Side-chain changes in a minibinder against D,D-heptose 1,7-bisphosphate phosphatase

The surface that the binder covers on D,D-heptose 1,7-bisphosphate phosphatase, from the Parcubacteria group, consists mostly of loops, with a few helical residues, and mixes charged, polar and aromatic side chains. The binder is a 69-residue helical miniprotein. All structures and outcomes described here are computed, and none has been measured.

Target sequence, possibly one domain of the enzyme: MTGDKKNRAVFFDRDGVIFAPVKKESSGKQFRETGATRAPYSIAEFLAAGGVMEGAEAVLRALRDRGFLTILATNQPDVGYGHLTREEWERIHAHATSLPFDDMFVCFHGRDDGCDCKKPRPGMLFEAAHKWSIDLTTSYFVGDTESDTGAAKAAGCKSILIDAWYNRDVLSDFKIPHLQDLVKIVR

Starting binder sequence: MAERRYTREELREFLEDYRAFLKDYFDFLRFYGPDPDKLDSRERAELAQYRKEDRQYRAQYRRMRRNLR

This is the structural model for those sequences.
């Protein structure tokens, strides 16, 4: 690739953005407050939580129709942490691969593995930018945590945060209540 | 100001619930660690919630021990 043409991209986290989060049930119940969530550990949990977020496919198609590359960039440490097998992870992740993304980048590392790719490090965004000749300065990262906005900042792209109780104090360039609102921001 | 009194059965049931809570909390600590500076915002919020709940369990345990029938 020469570098004469620069593409724009919208990067997406998976869990909490594209996939409905699984409500975490505590074994101890006396003082449990609601709101805790996690990634699915099984296909049954994924489906029970609602699976793919409402409007995800339509948003991806709309952004591609506007000339953006749509790229998944996700930290997936749960296989290495032992919460699920790689096979079960693949069954769940197939629901993302069936969506109209142009590419996917997955970091399987845990927090102490010292990689360059695990968000908030920008390695996946840089890899995508190299592969697809992306101008990160005209691109966006859509996420729900500080890991996502941190990766966007480190890579030099704009951040869009989907509002959630756990990210009230997280700074971002934009904050939207629902994934469907993305088409109002990204032009 | 007046505290209710508790039976030994109520204390036993409380401790079973607390042990179940602690299993989840320690599993979290094993996989994610105790340092909020190494966690993302979702993980930090979950850690804070575990710590708040643990303080509540400890406070309730102390009340039950003081007022055991």

Each variant is built on and compared with the template, the most favorable design up to that point. Changes always refer to the binder. The first template is the starting sequence, which the prediction cannot place on the target with confidence.

A20D/F31E/Q49L is predicted to be neutral. With two acidic groups added to helix 1 and a leucine to helix 2, the binder still has no well-defined position, so there are no contacts to compare. The template is unchanged.

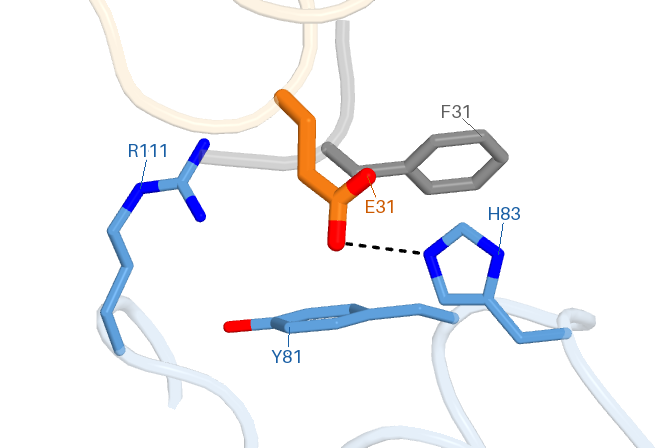
Binder change F31E near target Y81, H83 and R111, with the old side chain in gray, the new one in orange and target residues in blue. In every panel, a dashed line is a polar contact in that particular model; a bond that most other predictions lack is treated as absent in the text.

F31I is predicted to boost binding greatly. The binder now settles into a defined position, in which this helix 1 isoleucine rests against target Y81 and its backbone hydrogen-bonds to target R111. A compact hydrophobic group may fit beside the tyrosine better than a phenyl ring or a carboxylate does. This variant becomes the template.

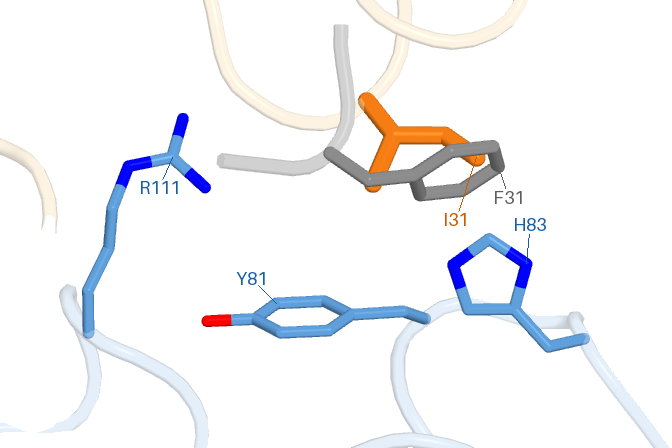
Binder change F31I with target Y81, H83 and R111.

With D24N, the modelled interaction gets much weaker. In the template, this helix 1 aspartate lies against target S27 and hydrogen-bonds to both its side chain and its backbone. With asparagine, the binder can no longer be placed reliably. The two residues are nearly the same size, which suggests that the site needs the charged carboxylate as an acceptor. D24 stays.

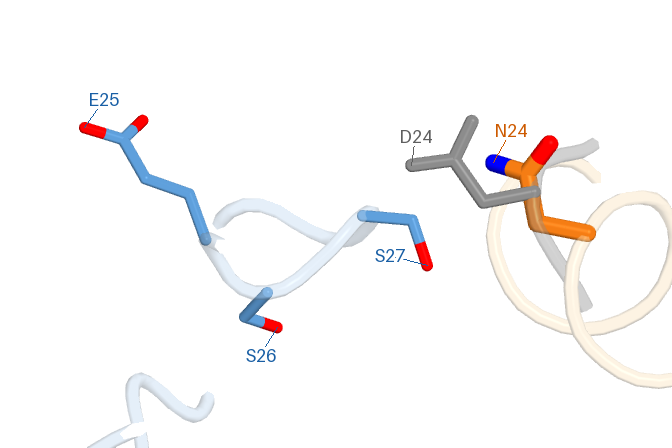
Binder change D24N with target E25, S26 and S27.

D24E/I31V/E53A is predicted to impair binding severely. Binder E24 keeps the bonds to target S27 and adds salt bridges to target K24 and R32, while binder V31 retains the contacts of isoleucine. In helix 2, however, alanine gives up the hydrogen bonds of E53 to target S26 and the E33 backbone, and touches only target F31. Binder Q49 also loses its backbone hydrogen bonds to the target. The loss of this polar network is a plausible cause, although the three changes cannot be separated here. None is kept.

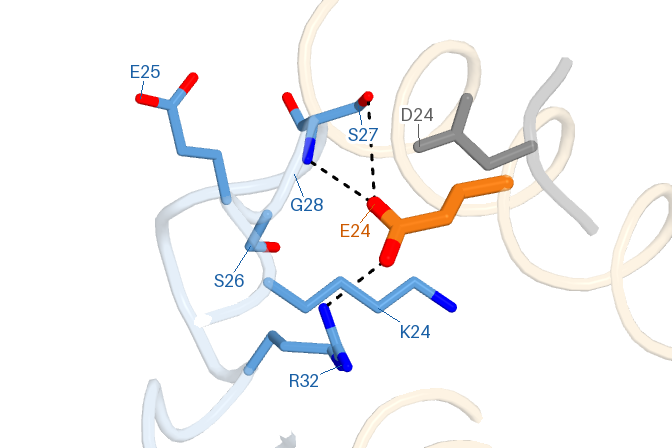
Binder change D24E with target K24, E25, S26, S27, G28 and R32.

Y57N is predicted to be strongly deleterious. The helix 2 tyrosine lies against target Q30 and F31 and hydrogen-bonds to the backbone of target K29 and Q30. Asparagine is polar but probably too short to do either job, and the binder loses its defined position. The change is discarded.

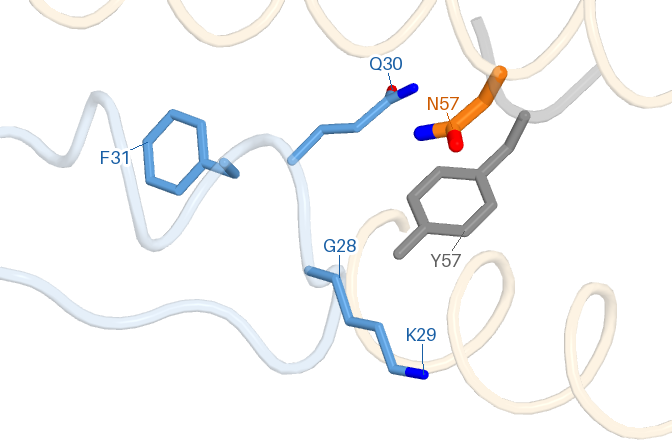
Binder change Y57N with target G28, K29, Q30 and F31.

Y57F is predicted to diminish binding sharply. Phenylalanine preserves the ring and removes only the hydroxyl, yet placement again becomes uncertain. Together, the two substitutions suggest that the target backbone needs a hydroxyl held at the full reach of an aromatic ring. The template retains Y57.

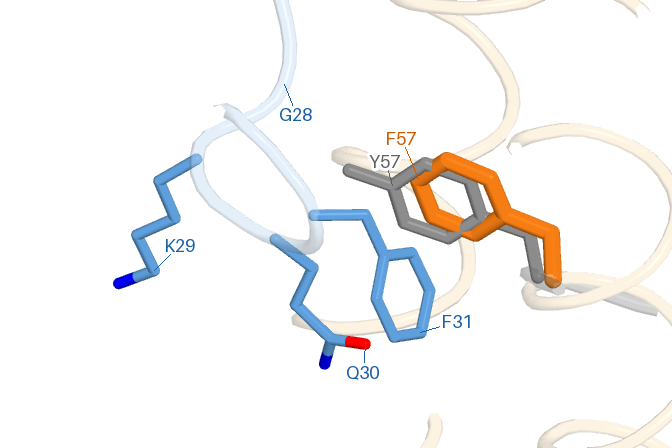
Binder change Y57F with target G28, K29, Q30 and F31.

A45F is predicted to improve binding. Alanine at this helix 2 position only grazes target A36, whereas phenylalanine contacts target G35, A36, W165 and Y166. The ring appears to fill unused space beside the two aromatic residues, burying nonpolar surface. Nearby, binder D40 and S41 gain contacts with target T145 and N167, respectively, although binder Y50 loses its hold on target K24. The change is carried forward.

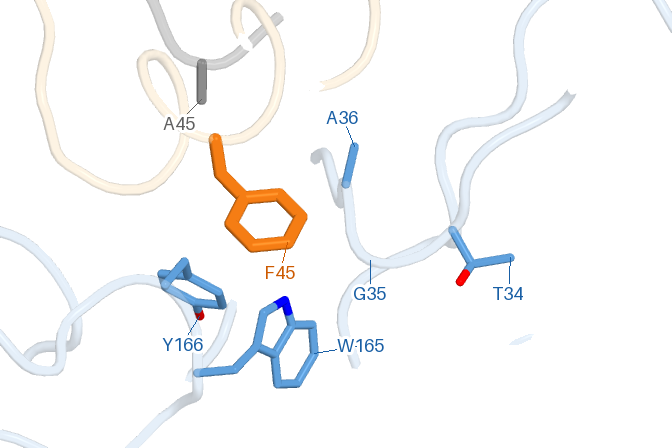
Binder change A45F with target T34, G35, A36, W165 and Y166.

For D27E/K52R/Q60H, the modelled interaction gets stronger. Binder position 27 makes no persistent contact with either side chain, and R52 preserves the salt bridge that lysine makes with target E33. In helix 2, H60 keeps the contact with target F31 and adds a hydrogen bond to target Q30, while binder F21 in helix 1 now meets target S26. A few other contacts lapse. The new hydrogen bond may contribute, but no change is tested alone. All three enter the template.

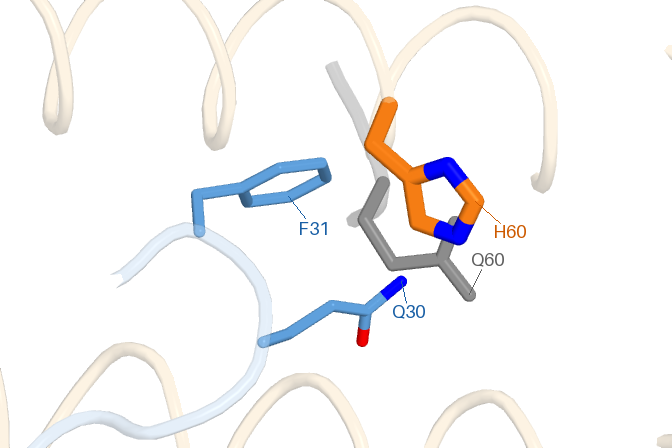
Binder change Q60H with target Q30 and F31.

A20D is predicted to leave binding essentially unchanged. Both alanine and aspartate at this helix 1 position touch target S27, and the carboxylate forms no new bond. The template keeps alanine.

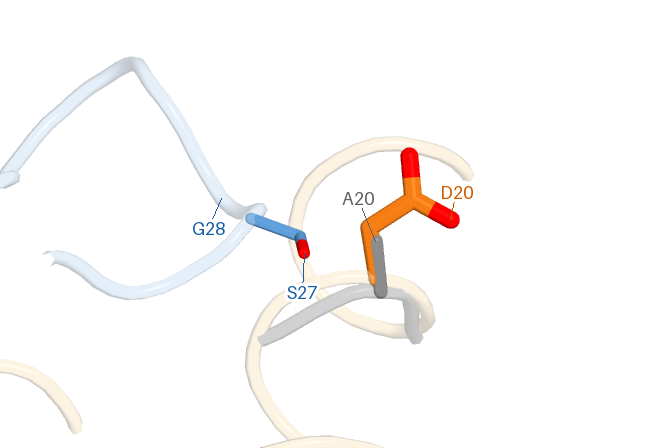
Binder change A20D with target S27 and G28.

R8L/A20D/K38L is predicted to be neutral. Binder position 8 has no lasting contact with the target, and D20 again simply touches target S27. In the binder's loop, leucine removes a positive charge close to target R111 but hardly reaches that residue. These changes are not adopted.

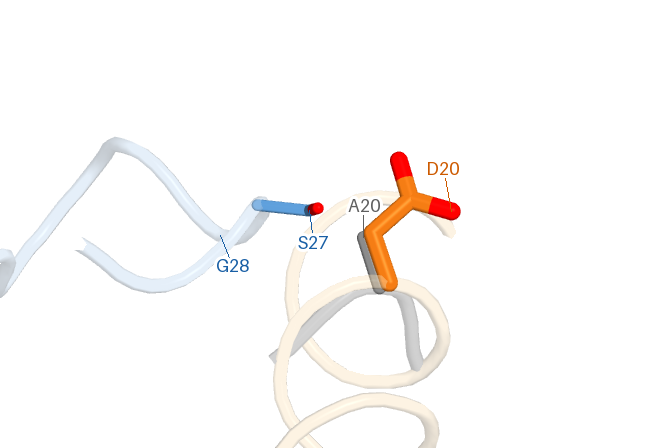
Binder change A20D, from the triple variant, with target S27 and G28.

F14L/E46A/E53S is predicted to diminish binding greatly. Binder position 14, in helix 1, is marginal with either side chain, but the two helix 2 changes remove substantial contacts. A46 loses the salt bridge to target K24, and S53 loses the hydrogen bonds to target S26 and the E33 backbone. Both replacements are probably too short to reach these partners. Their separate costs are unknown, and the template stands.

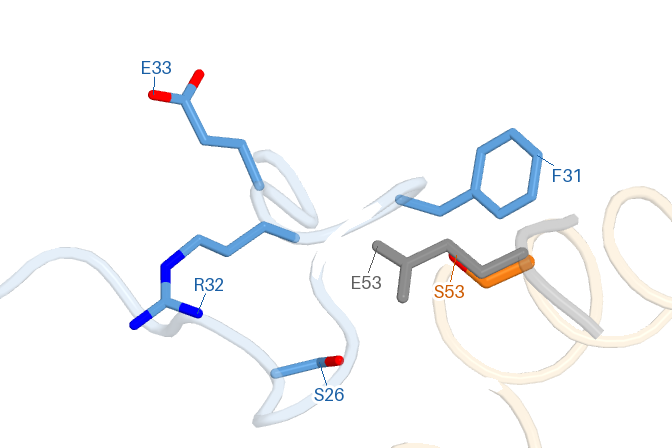
Binder change E53S with target S26, F31, R32 and E33.

When D24E is made alone, the modelled interaction gets weaker. Glutamate retains the hydrogen bonds to target S27 and gains a salt bridge to target K24, but binder F21 loses contact with target S26, and binder E53 with target F31. The extra methylene may displace the target loop from its other partners. Given the asparagine result, both charge and length seem to matter, and aspartate is retained.

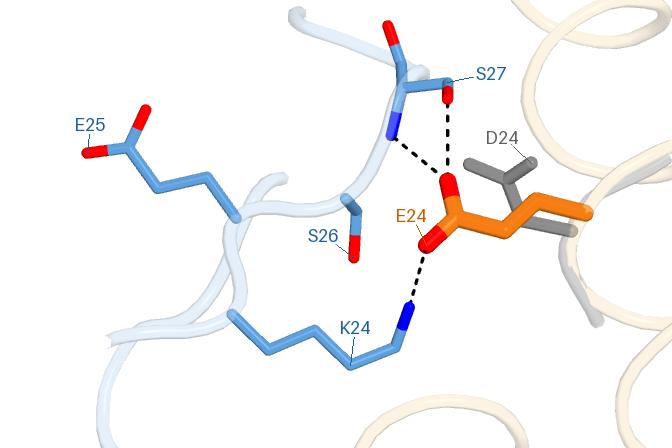
Binder change D24E with target K24, E25, S26 and S27.

A48K has no appreciable predicted effect on binding. Although this helix 2 position is next to interface residues, neither side chain engages the target consistently. The template is unchanged.

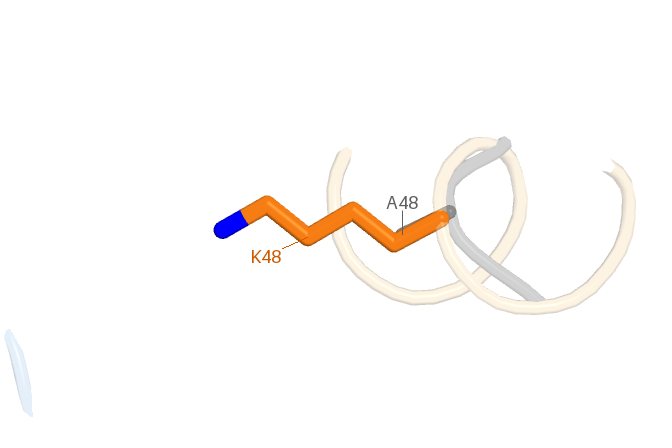
Binder change A48K, with no target residue close enough to be drawn.

K38L on its own is predicted to be neutral. As in the triple variant, leucine removes the like-charge pairing with target R111 and makes only a glancing contact. Any repulsion from the lysine therefore seems to cost little, and K38 stays.

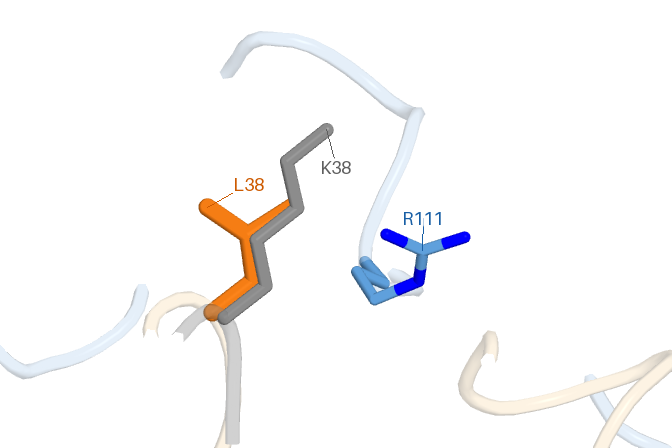
Binder change K38L with target R111.

Y32I is predicted to impair binding heavily. At this helix 1 position, isoleucine keeps the backbone hydrogen bond to target R111 but loses the tyrosine's contact with target Y81. A new salt bridge from binder E43 to target R111 does not compensate. The longer aromatic side chain is probably needed to reach the target ring, so the template keeps Y32.

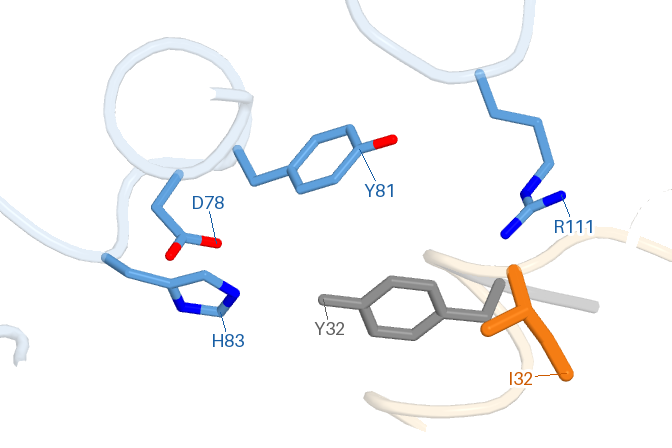
Binder change Y32I with target D78, Y81, H83 and R111.

With Q49R, the modelled interaction gets far weaker. The helix 2 glutamine hydrogen-bonds to the backbone of target E33 and A36, whereas arginine only lies against E33 and forms no salt bridge with it. The bridge from binder E46 to target K24 also disappears, as do close contacts made by binder F21 and R52. Arginine is longer and lacks the amide's acceptor oxygen, so it probably fits this backbone poorly and disturbs its neighbors. The change is dropped.

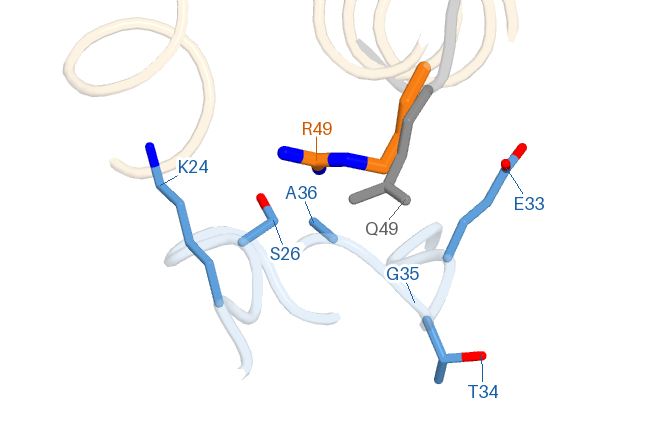
Binder change Q49R with target K24, S26, E33, T34, G35 and A36.

F26Q is predicted neither to improve nor to impair binding. Neither side chain at this helix 1 position makes regular contact with the target, and an added contact between binder D24 and target S26 brings no evident benefit. The template is retained.

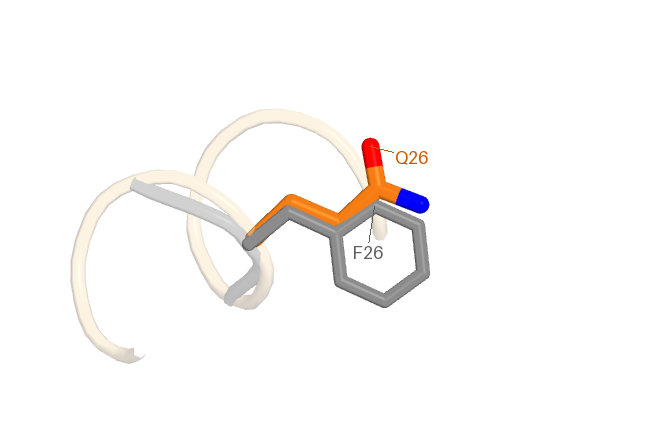
Binder change F26Q, with no target residue close enough to be drawn.

The best design overall is F31I/A45F/D27E/K52R/Q60H. Its interface is confidently modelled, and it is predicted to bind far more strongly than the starting sequence.

Final binder sequence: MAERRYTREELREFLEDYRAFLKDYFEFLRIYGPDPDKLDSRERFELAQYRREDRQYRAHYRRMRRNLR

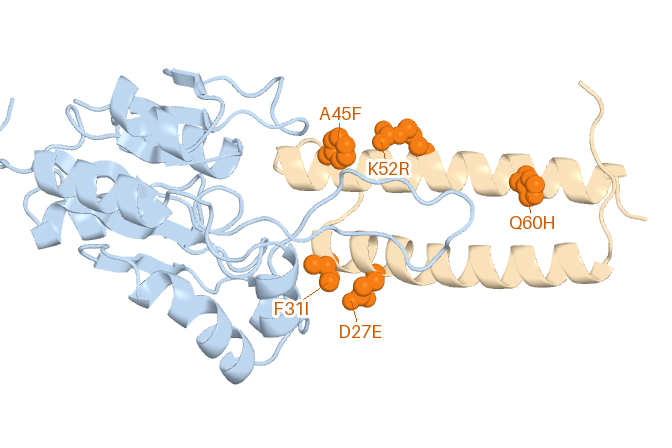
The final complex, with the target in pale blue, the binder in pale orange and side chains that differ from the start as orange spheres.

The predictions favor a binder that meets the target loop from K24 to A36 with precisely sized polar side chains, several of them bonding to its backbone. These are an aspartate at binder position 24 for target S27, a glutamine at 49 for target E33 and A36, and a tyrosine at 57 for the target K29 backbone. Binder E46, R52, E53 and H60 extend this network, although their support comes only from combined changes. Binder D17 also bonds to this loop, and binder S41, R42 and R44 engage target D144 and E146, but these positions are untested.

On either side of the polar network, the predictions favor nonpolar contact: isoleucine at binder position 31 and tyrosine at 32 against target Y81, and phenylalanine at 45 against target W165 and Y166. Binder positions 8, 20, 26, 38 and 48 tolerate the changes tried, without predicted gain. The changes to avoid are neutralizing or lengthening binder D24, removing the hydroxyl of Y57, shortening Y32, placing arginine at 49 and, less certainly, truncating E46 or E53. In these models, an added salt bridge does not make up for a lost fit.